# Designing a helical minibinder against BgtE-5845, mutation by mutation

The surface this minibinder covers is a patchwork: one face of a helix, the edges of some strands, and the loops between them. Greasy side chains sit close to a lot of positive charge, with a few acids scattered among them. The target is BgtE-5845, a protein from the cereal powdery mildew fungus *Blumeria graminis*. All the structures and binding effects below are computed; nothing was measured in a lab.

Target sequence: MRPFQLLSAIAVFNSLKIVAGESYWDCKGIPILFRTVHAAVELAFTSQPGSISGYPSICRTTPLRTGPDERRQFPLTDTGARWQGGGITYYVEATRDKRHCEVFGTAGGVYKCTLVLRD

Starting binder, 70 residues: PTAEEIIQRMLARIVRMAAAGDPGQAEELEFRITELGYIAFEYARHVDPEFGERQLRELRRVAGEYRARQ

Predicted structure:
């Protein structure tokens, strides 16, 4: 067996062992990772409303929800970077404890993204 | 694999990571605990309350014991 074939097999095996599954929201074929959404919800509830280019925003409902039922929105990127302003292609709406946590896309009108589980 | 099988595998991984106690994986373990907590909670609300609550109970037990050892 040639040495380069052994090294190639080791590299492929190591790559497969390193790949860790992570759940994500599927937004018309664009994955928004759980890690990205989780970080945005934390920002939504640790930042002053409006302090990051108008966000987080507090959802207006009738009746107005406060306390643990309060929902806030924060925009998401598809790269995992923190949204810092500009256009809003994705966003999360959540409560602090994430008992409500939904991800939306905006292209072509607002639509709900679908959670996909990965191990 | 079914959603329940995936949830069970996620929990099993957390149990193994907690037992190993590797300090280099502590942040990843806390992330995985958070991820499964959300998923199992949503599963209990929308699909199967008994299964989801059973996963949450075990997750909370494992996470609590792990954090107590830190």

On the target, the helix offers F34, R35 and H38, the strands offer W25, H100, C101, E102 and L115, and the loops offer E22, S23, D97, K98, R99, L117 and R118. The binder is a bundle of three helices. For the starting design, the model gives no binding pose worth trusting, so its contacts can't be described. Each trial below is compared with the best design so far.

## Trial 1: E35D

E35 is in the middle of the binder's helix 2. The mutation to D keeps the negative charge but shortens the side chain. With no reliable pose for the starting design, there are no old contacts to describe.

Computed binding goes down, and the design keeps E35. The D35 version has no reliable pose either, so contacts can't explain the drop.

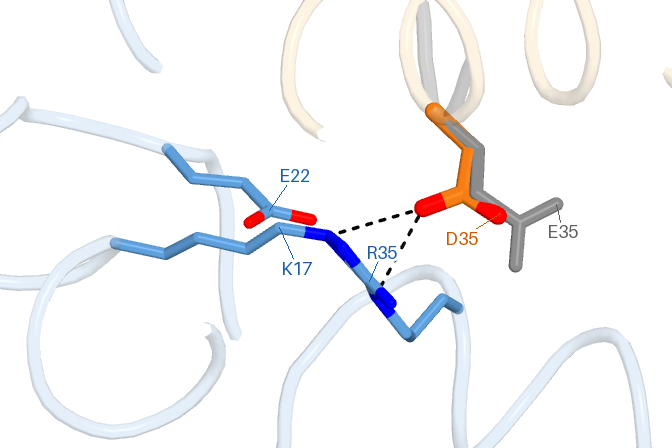
E35D in close-up, the old binder laid onto the new pose, with target residues K17, E22 and R35. Throughout, dashed lines are the polar contacts of just the one model drawn; a bond that most other predictions lack is treated as absent in the text.

## Trial 2: F41N

F41 is further along helix 2. This mutation swaps a large aromatic ring for a small polar amide. The old contacts are still unknown.

Computed binding goes up sharply, and F41N is carried forward. The model now settles on a pose: N41 lies against the target's K98 and R99, and its side chain hydrogen-bonds to the backbone of K98. A polar side chain probably suits this charged, exposed loop better than a greasy ring.

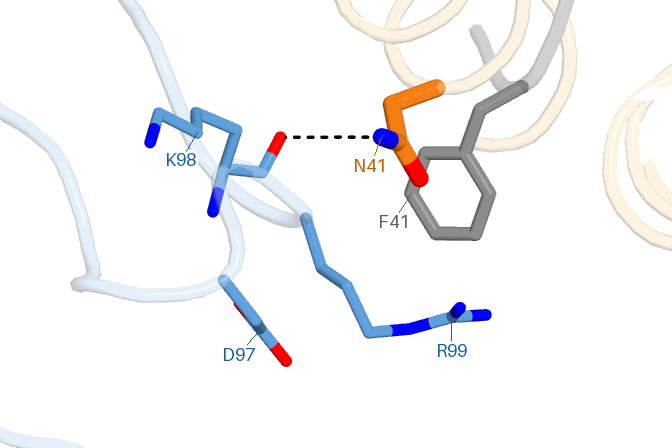
F41N in close-up, with target residues D97, K98 and R99.

## Trial 3: E35F

With a pose in hand, E35 can be read. It hydrogen-bonds to the target's S23, both to the residue itself and to its backbone, and rests against F34. The mutation replaces the acid with an aromatic ring.

Computed binding drops a long way, and E35 stays. The reliable pose is lost too. F can't make the hydrogen bonds that E makes to S23, which is a likely part of the reason.

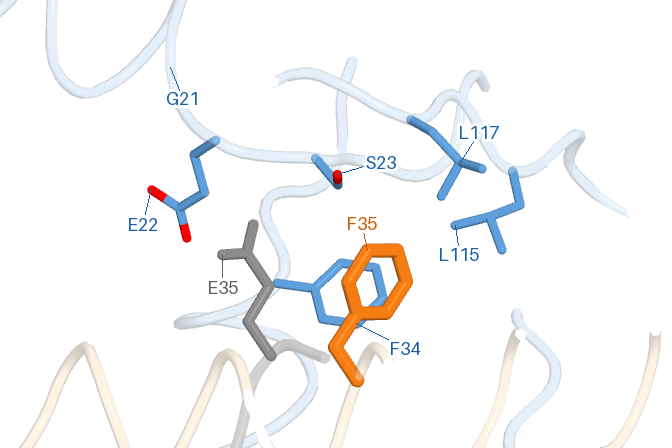
E35F in close-up, with target residues G21, E22, S23, F34, L115 and L117.

## Trial 4: E35P

This is the same position, with the same contacts to S23 and F34 at stake. Here E35 becomes P, which is small, uncharged and rigid.

The result is a large fall in computed binding, so the mutation is dropped. No trustworthy pose remains. P lacks the acid group, and it also tends to disrupt a helix when placed mid-way along it; either could be to blame.

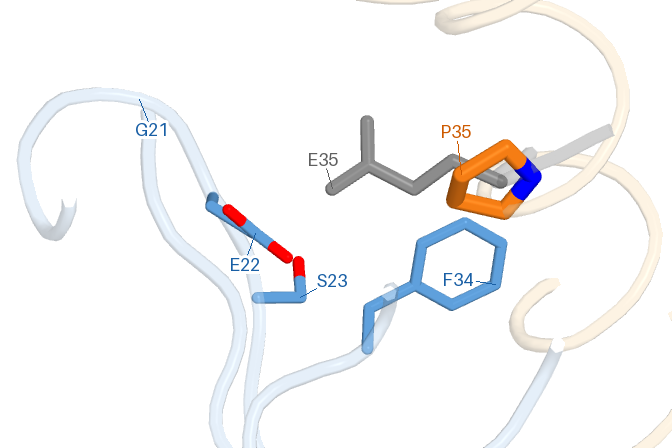
E35P in close-up, the variant laid onto the earlier design's pose, with target residues G21, E22, S23 and F34.

## Trial 5: G37W

G37 is on helix 2, between E35 and N41. Having no side chain, it makes no lasting contact with the target. The mutation puts in the largest side chain available.

Computed binding goes up by a wide margin, and G37W joins F41N in the best design so far. W37 hydrogen-bonds to the backbone of the target's D97 and lies over K98 and R99. N41 switches its hydrogen bond from the backbone of K98 to R99. The likely gain is that a broad aromatic surface fills space that G left empty, next to positive charges that aromatic rings often tolerate well.

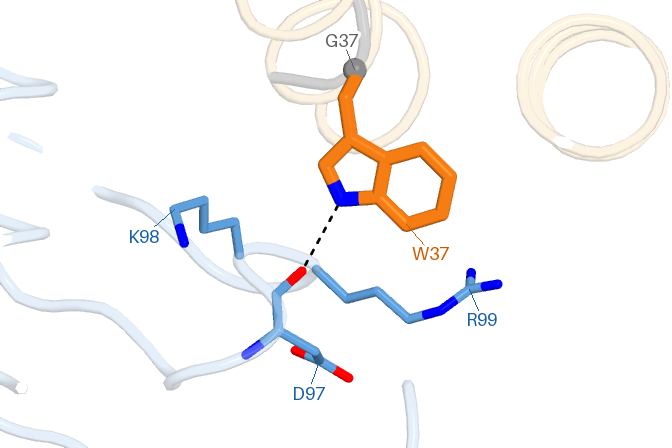
G37W in close-up, with target residues D97, K98 and R99.

## Trial 6: F31M

F31, near the start of helix 2, sits against the target's E22 and F34. M is also greasy, but flexible and not aromatic.

Computed binding stays about level, so F31 is kept. M31 touches F34 and R35 instead, while neighbouring R32 loses its hydrogen bond to the backbone of G21. One greasy side chain seems able to stand in for another here.

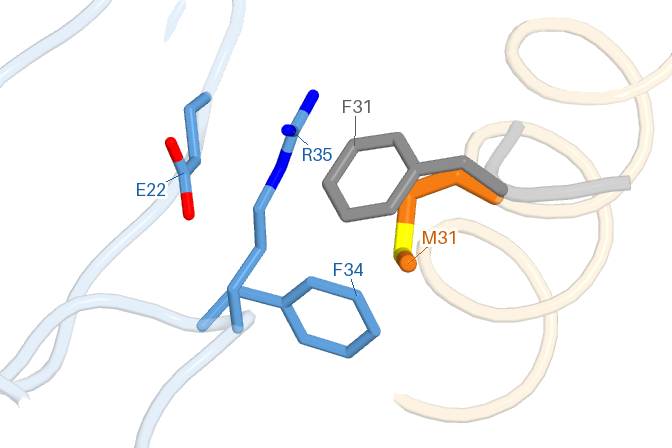
F31M in close-up, with target residues E22, F34 and R35.

## Trial 7: T34D

T34 on helix 2 rests against the target's H38. The mutation to D adds a negative charge.

Computed binding falls heavily, and T34 stays. On paper D34 does well, with a hydrogen bond to H38 and a salt bridge to K98. But it also sits near the binder's own E42, another negative charge, and Y38 loses its contacts with H38. Repulsion between the two acids may contribute to the fall.

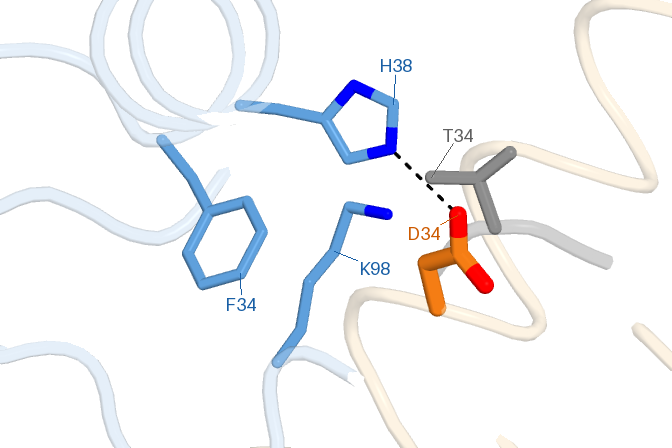
T34D in close-up, with target residues F34, H38 and K98.

## Trial 8: I7F

I7 is on helix 1, at the edge of the interface, where it only grazes the target's L117. F is greasy too, but bulkier.

Computed binding goes down by a lot, and I7 is kept. F7 has no lasting contact with the target, and N41 loses its hydrogen bond to R99. Such small changes at the interface don't account for so large a drop.

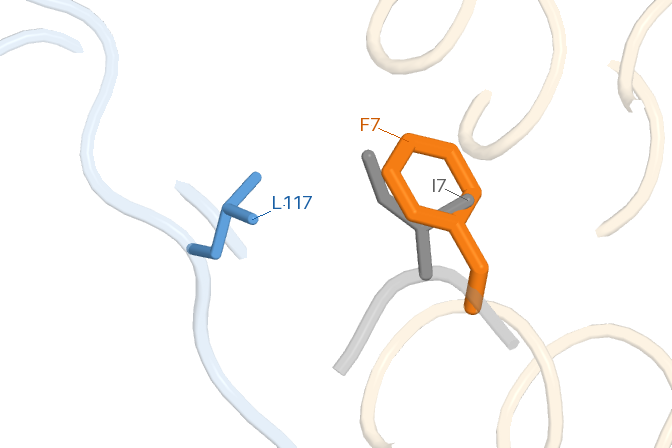
I7F in close-up, with target residue L117.

## Trial 9: T34W and R45Y

Two mutations come together on helix 2. T34 rests against the target's H38. R45 hydrogen-bonds to the backbone of R99 and C101 and lies against H100. Both become large aromatics.

Computed binding barely changes, so neither mutation is kept. The whole pose shifts. W34 now covers F34, H38 and K98, while Y45 lands on R65, away from its old partners. W37 loses its hydrogen bond to D97. Gains and losses may roughly cancel, but the pair can't be separated.

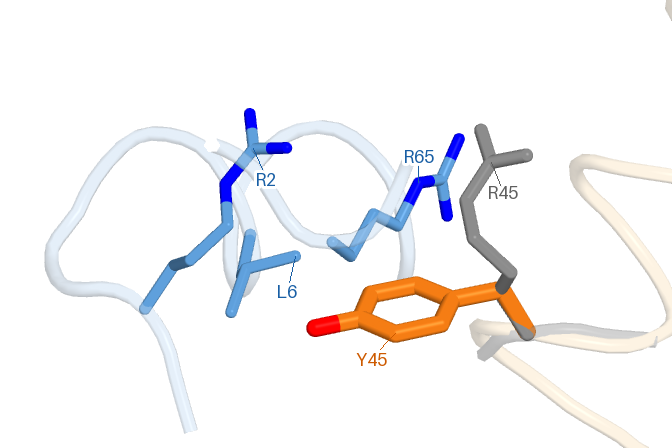
R45Y in close-up, the old binder laid onto the new pose, with target residues R2, L6 and R65.

## Trial 10: W37Y and R45Q

Another pair on helix 2. W37 has its hydrogen bond to the backbone of D97 and its cover over K98 and R99; R45 has its contacts with R99, H100 and C101. W becomes the smaller aromatic Y, and R becomes the shorter, uncharged Q.

Computed binding drops steeply, and both originals stay. Y37 keeps the D97 hydrogen bond and the contact with K98 but leaves R99. Q45 only brushes R99 and H100, with no hydrogen bonds. Both new side chains are smaller and reach less of the target, which may explain the loss, though the trial can't say which matters more.

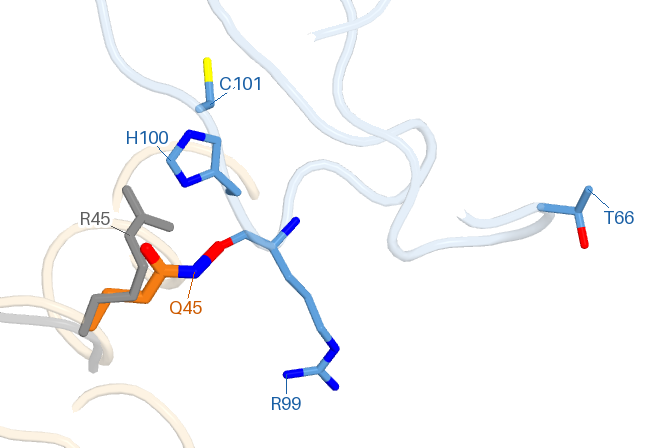
R45Q in close-up, with target residues T66, R99, H100 and C101.

## Trial 11: N41P

N41 now lies against the target's R99 and hydrogen-bonds to it. The mutation to P removes the amide.

Computed binding goes down sharply, and N41 stays. P41 still touches R99, but the hydrogen bond is gone, and R45 loses its own to the backbone of C101. P has no side-chain group to replace that bond and fits poorly within a helix, so both are plausible causes.

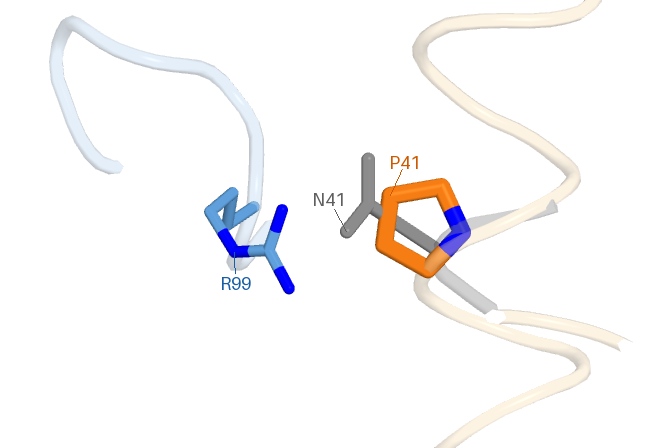
N41P in close-up, the old binder laid onto the new pose, with target residue R99.

## Trial 12: R60E

R60, on helix 3, sits near the target's R99, positive beside positive. The mutation to E reverses the binder's charge.

Computed binding is about the same, so R60 stays. E60 makes only slight contact with R99. Meanwhile N41 loses its hydrogen bond to R99, and E53 loses its salt bridge there. Any relief from removing the like charges may be offset by those losses.

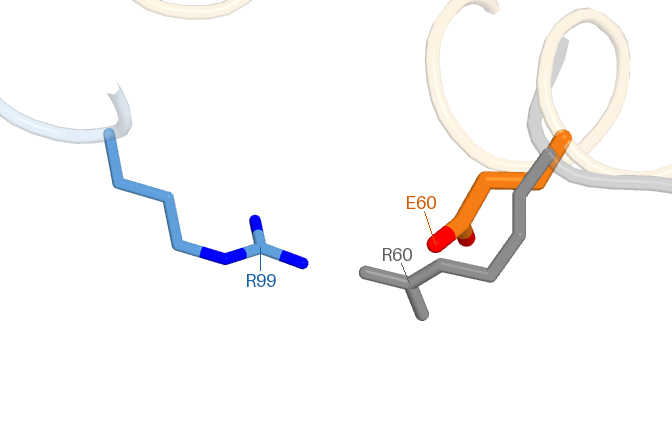
R60E in close-up, with target residue R99.

## Trial 13: R13W

R13 is on helix 1 and has no lasting contact with the target. The mutation trades a positive charge for a large aromatic.

Computed binding goes up, and R13W is carried forward with F41N and G37W. W13 has no lasting contact either, so the interface doesn't explain the gain.

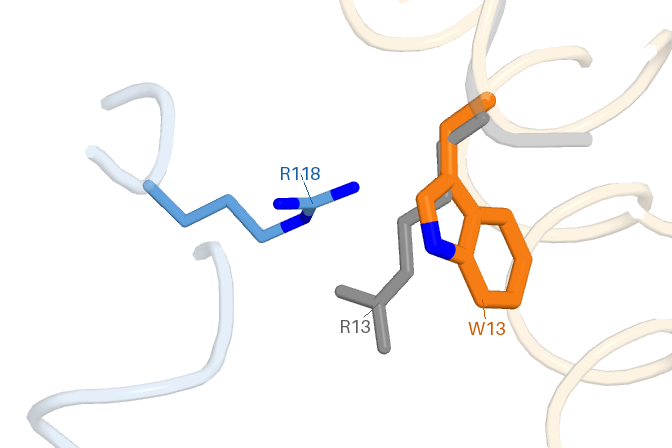
R13W in close-up, with target residue R118.

## Trial 14: E35V

In the best design so far, E35 still holds S23 and F34, and it also forms a salt bridge with the target's R118. V is small, greasy and uncharged.

Computed binding plunges, and E35 stays. V35 keeps only the contact with F34. Losing the hydrogen bonds and the charge pairing is the likely cause.

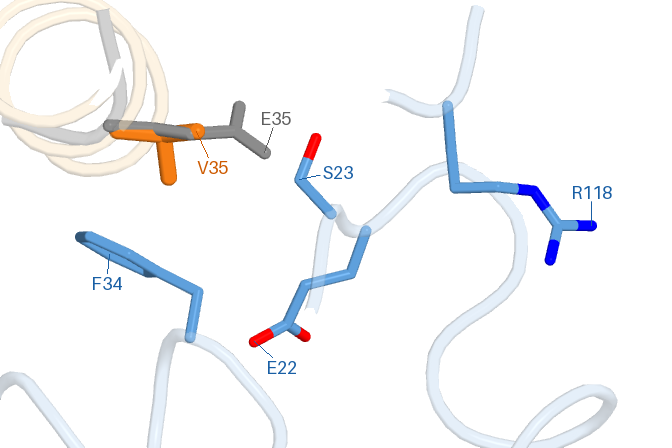
E35V in close-up, with target residues E22, S23, F34 and R118.

## Trial 15: T34Q and E42Y

T34 rests against the target's F34 and H38, and E42 against L115. Together, T becomes the longer, polar Q, and E becomes the aromatic Y.

Computed binding goes up, and both mutations are kept. Q34 touches H38 only. Y42 still lies against L115 and adds a hydrogen bond to its backbone. Nearby, I39 reaches L115 and R45 forms a salt bridge with E102, while W37 comes off R99. An aromatic ring probably suits greasy L115 better than an acid does, but the two mutations were never tested apart.

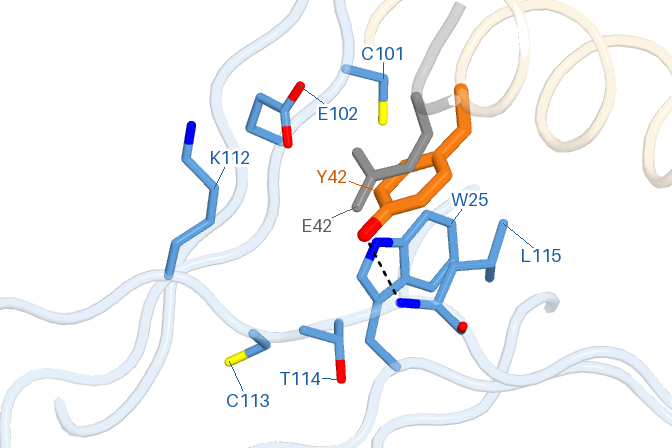
E42Y in close-up, with target residues W25, C101, E102, K112, C113, T114 and L115.

## Trial 16: P1Q

P1, in the loop at the very start of the binder, just grazes the target's D119. Q is polar and more flexible.

Computed binding stays level, and P1 is kept. Q1 grazes D119 in the same way, so little has changed at the interface.

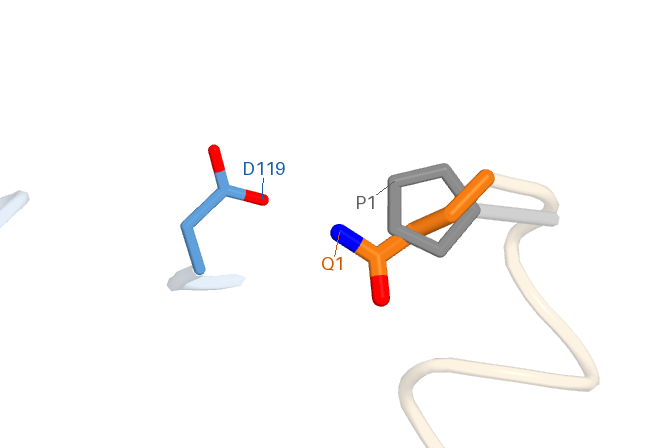
P1Q in close-up, with target residue D119.

## The best design overall

The best design is the one from trial 15, carrying R13W, T34Q, G37W, F41N and E42Y. Its computed binding is far above the start, and its predicted pose is confident.

Best design: PTAEEIIQRMLAWIVRMAAAGDPGQAEELEFRIQELWYIANYYARHVDPEFGERQLRELRRVAGEYRARQ

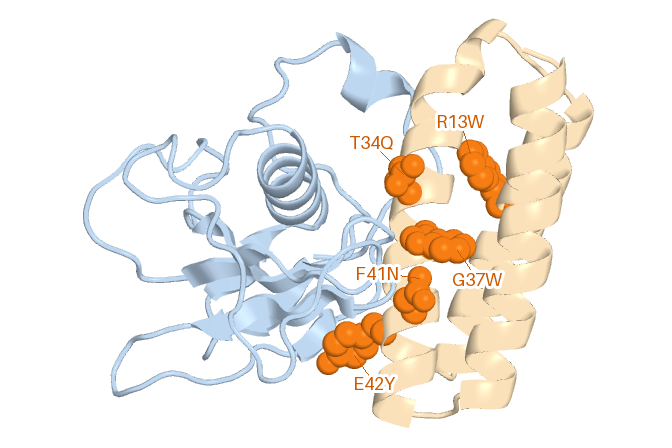
The whole complex, target in pale blue and binder in pale orange, with the side chains that differ from the start as orange spheres.

## What this target wants from a binder

The predictions favor a binder whose helix 2 carries most of the interface. Position 35 wants E: it bonds to S23 and pairs with R118, and D, F, P and V all score lower, though D was tried before there was a pose to read. Position 41 favors a small polar N beside R99 over F or P. Position 37 favors a large W over G, near D97 and K98; Y came out lower, but only alongside R45Q.

Position 45 is best left as R, which reaches R99, H100, C101 and E102, although both replacements were tested with partners. An aromatic at 42, against L115, and Q at 34, against H38, look promising as a pair. Position 31 needs something greasy against F34, and F or M will do. Y38, I39 and H46 also touch the target in the final model, but they were never varied.

The predictions advise against P within helix 2, against losing the acid at 35, and against a new acid at 34. I7 is better left alone and W13 is worth keeping, though the contacts explain neither.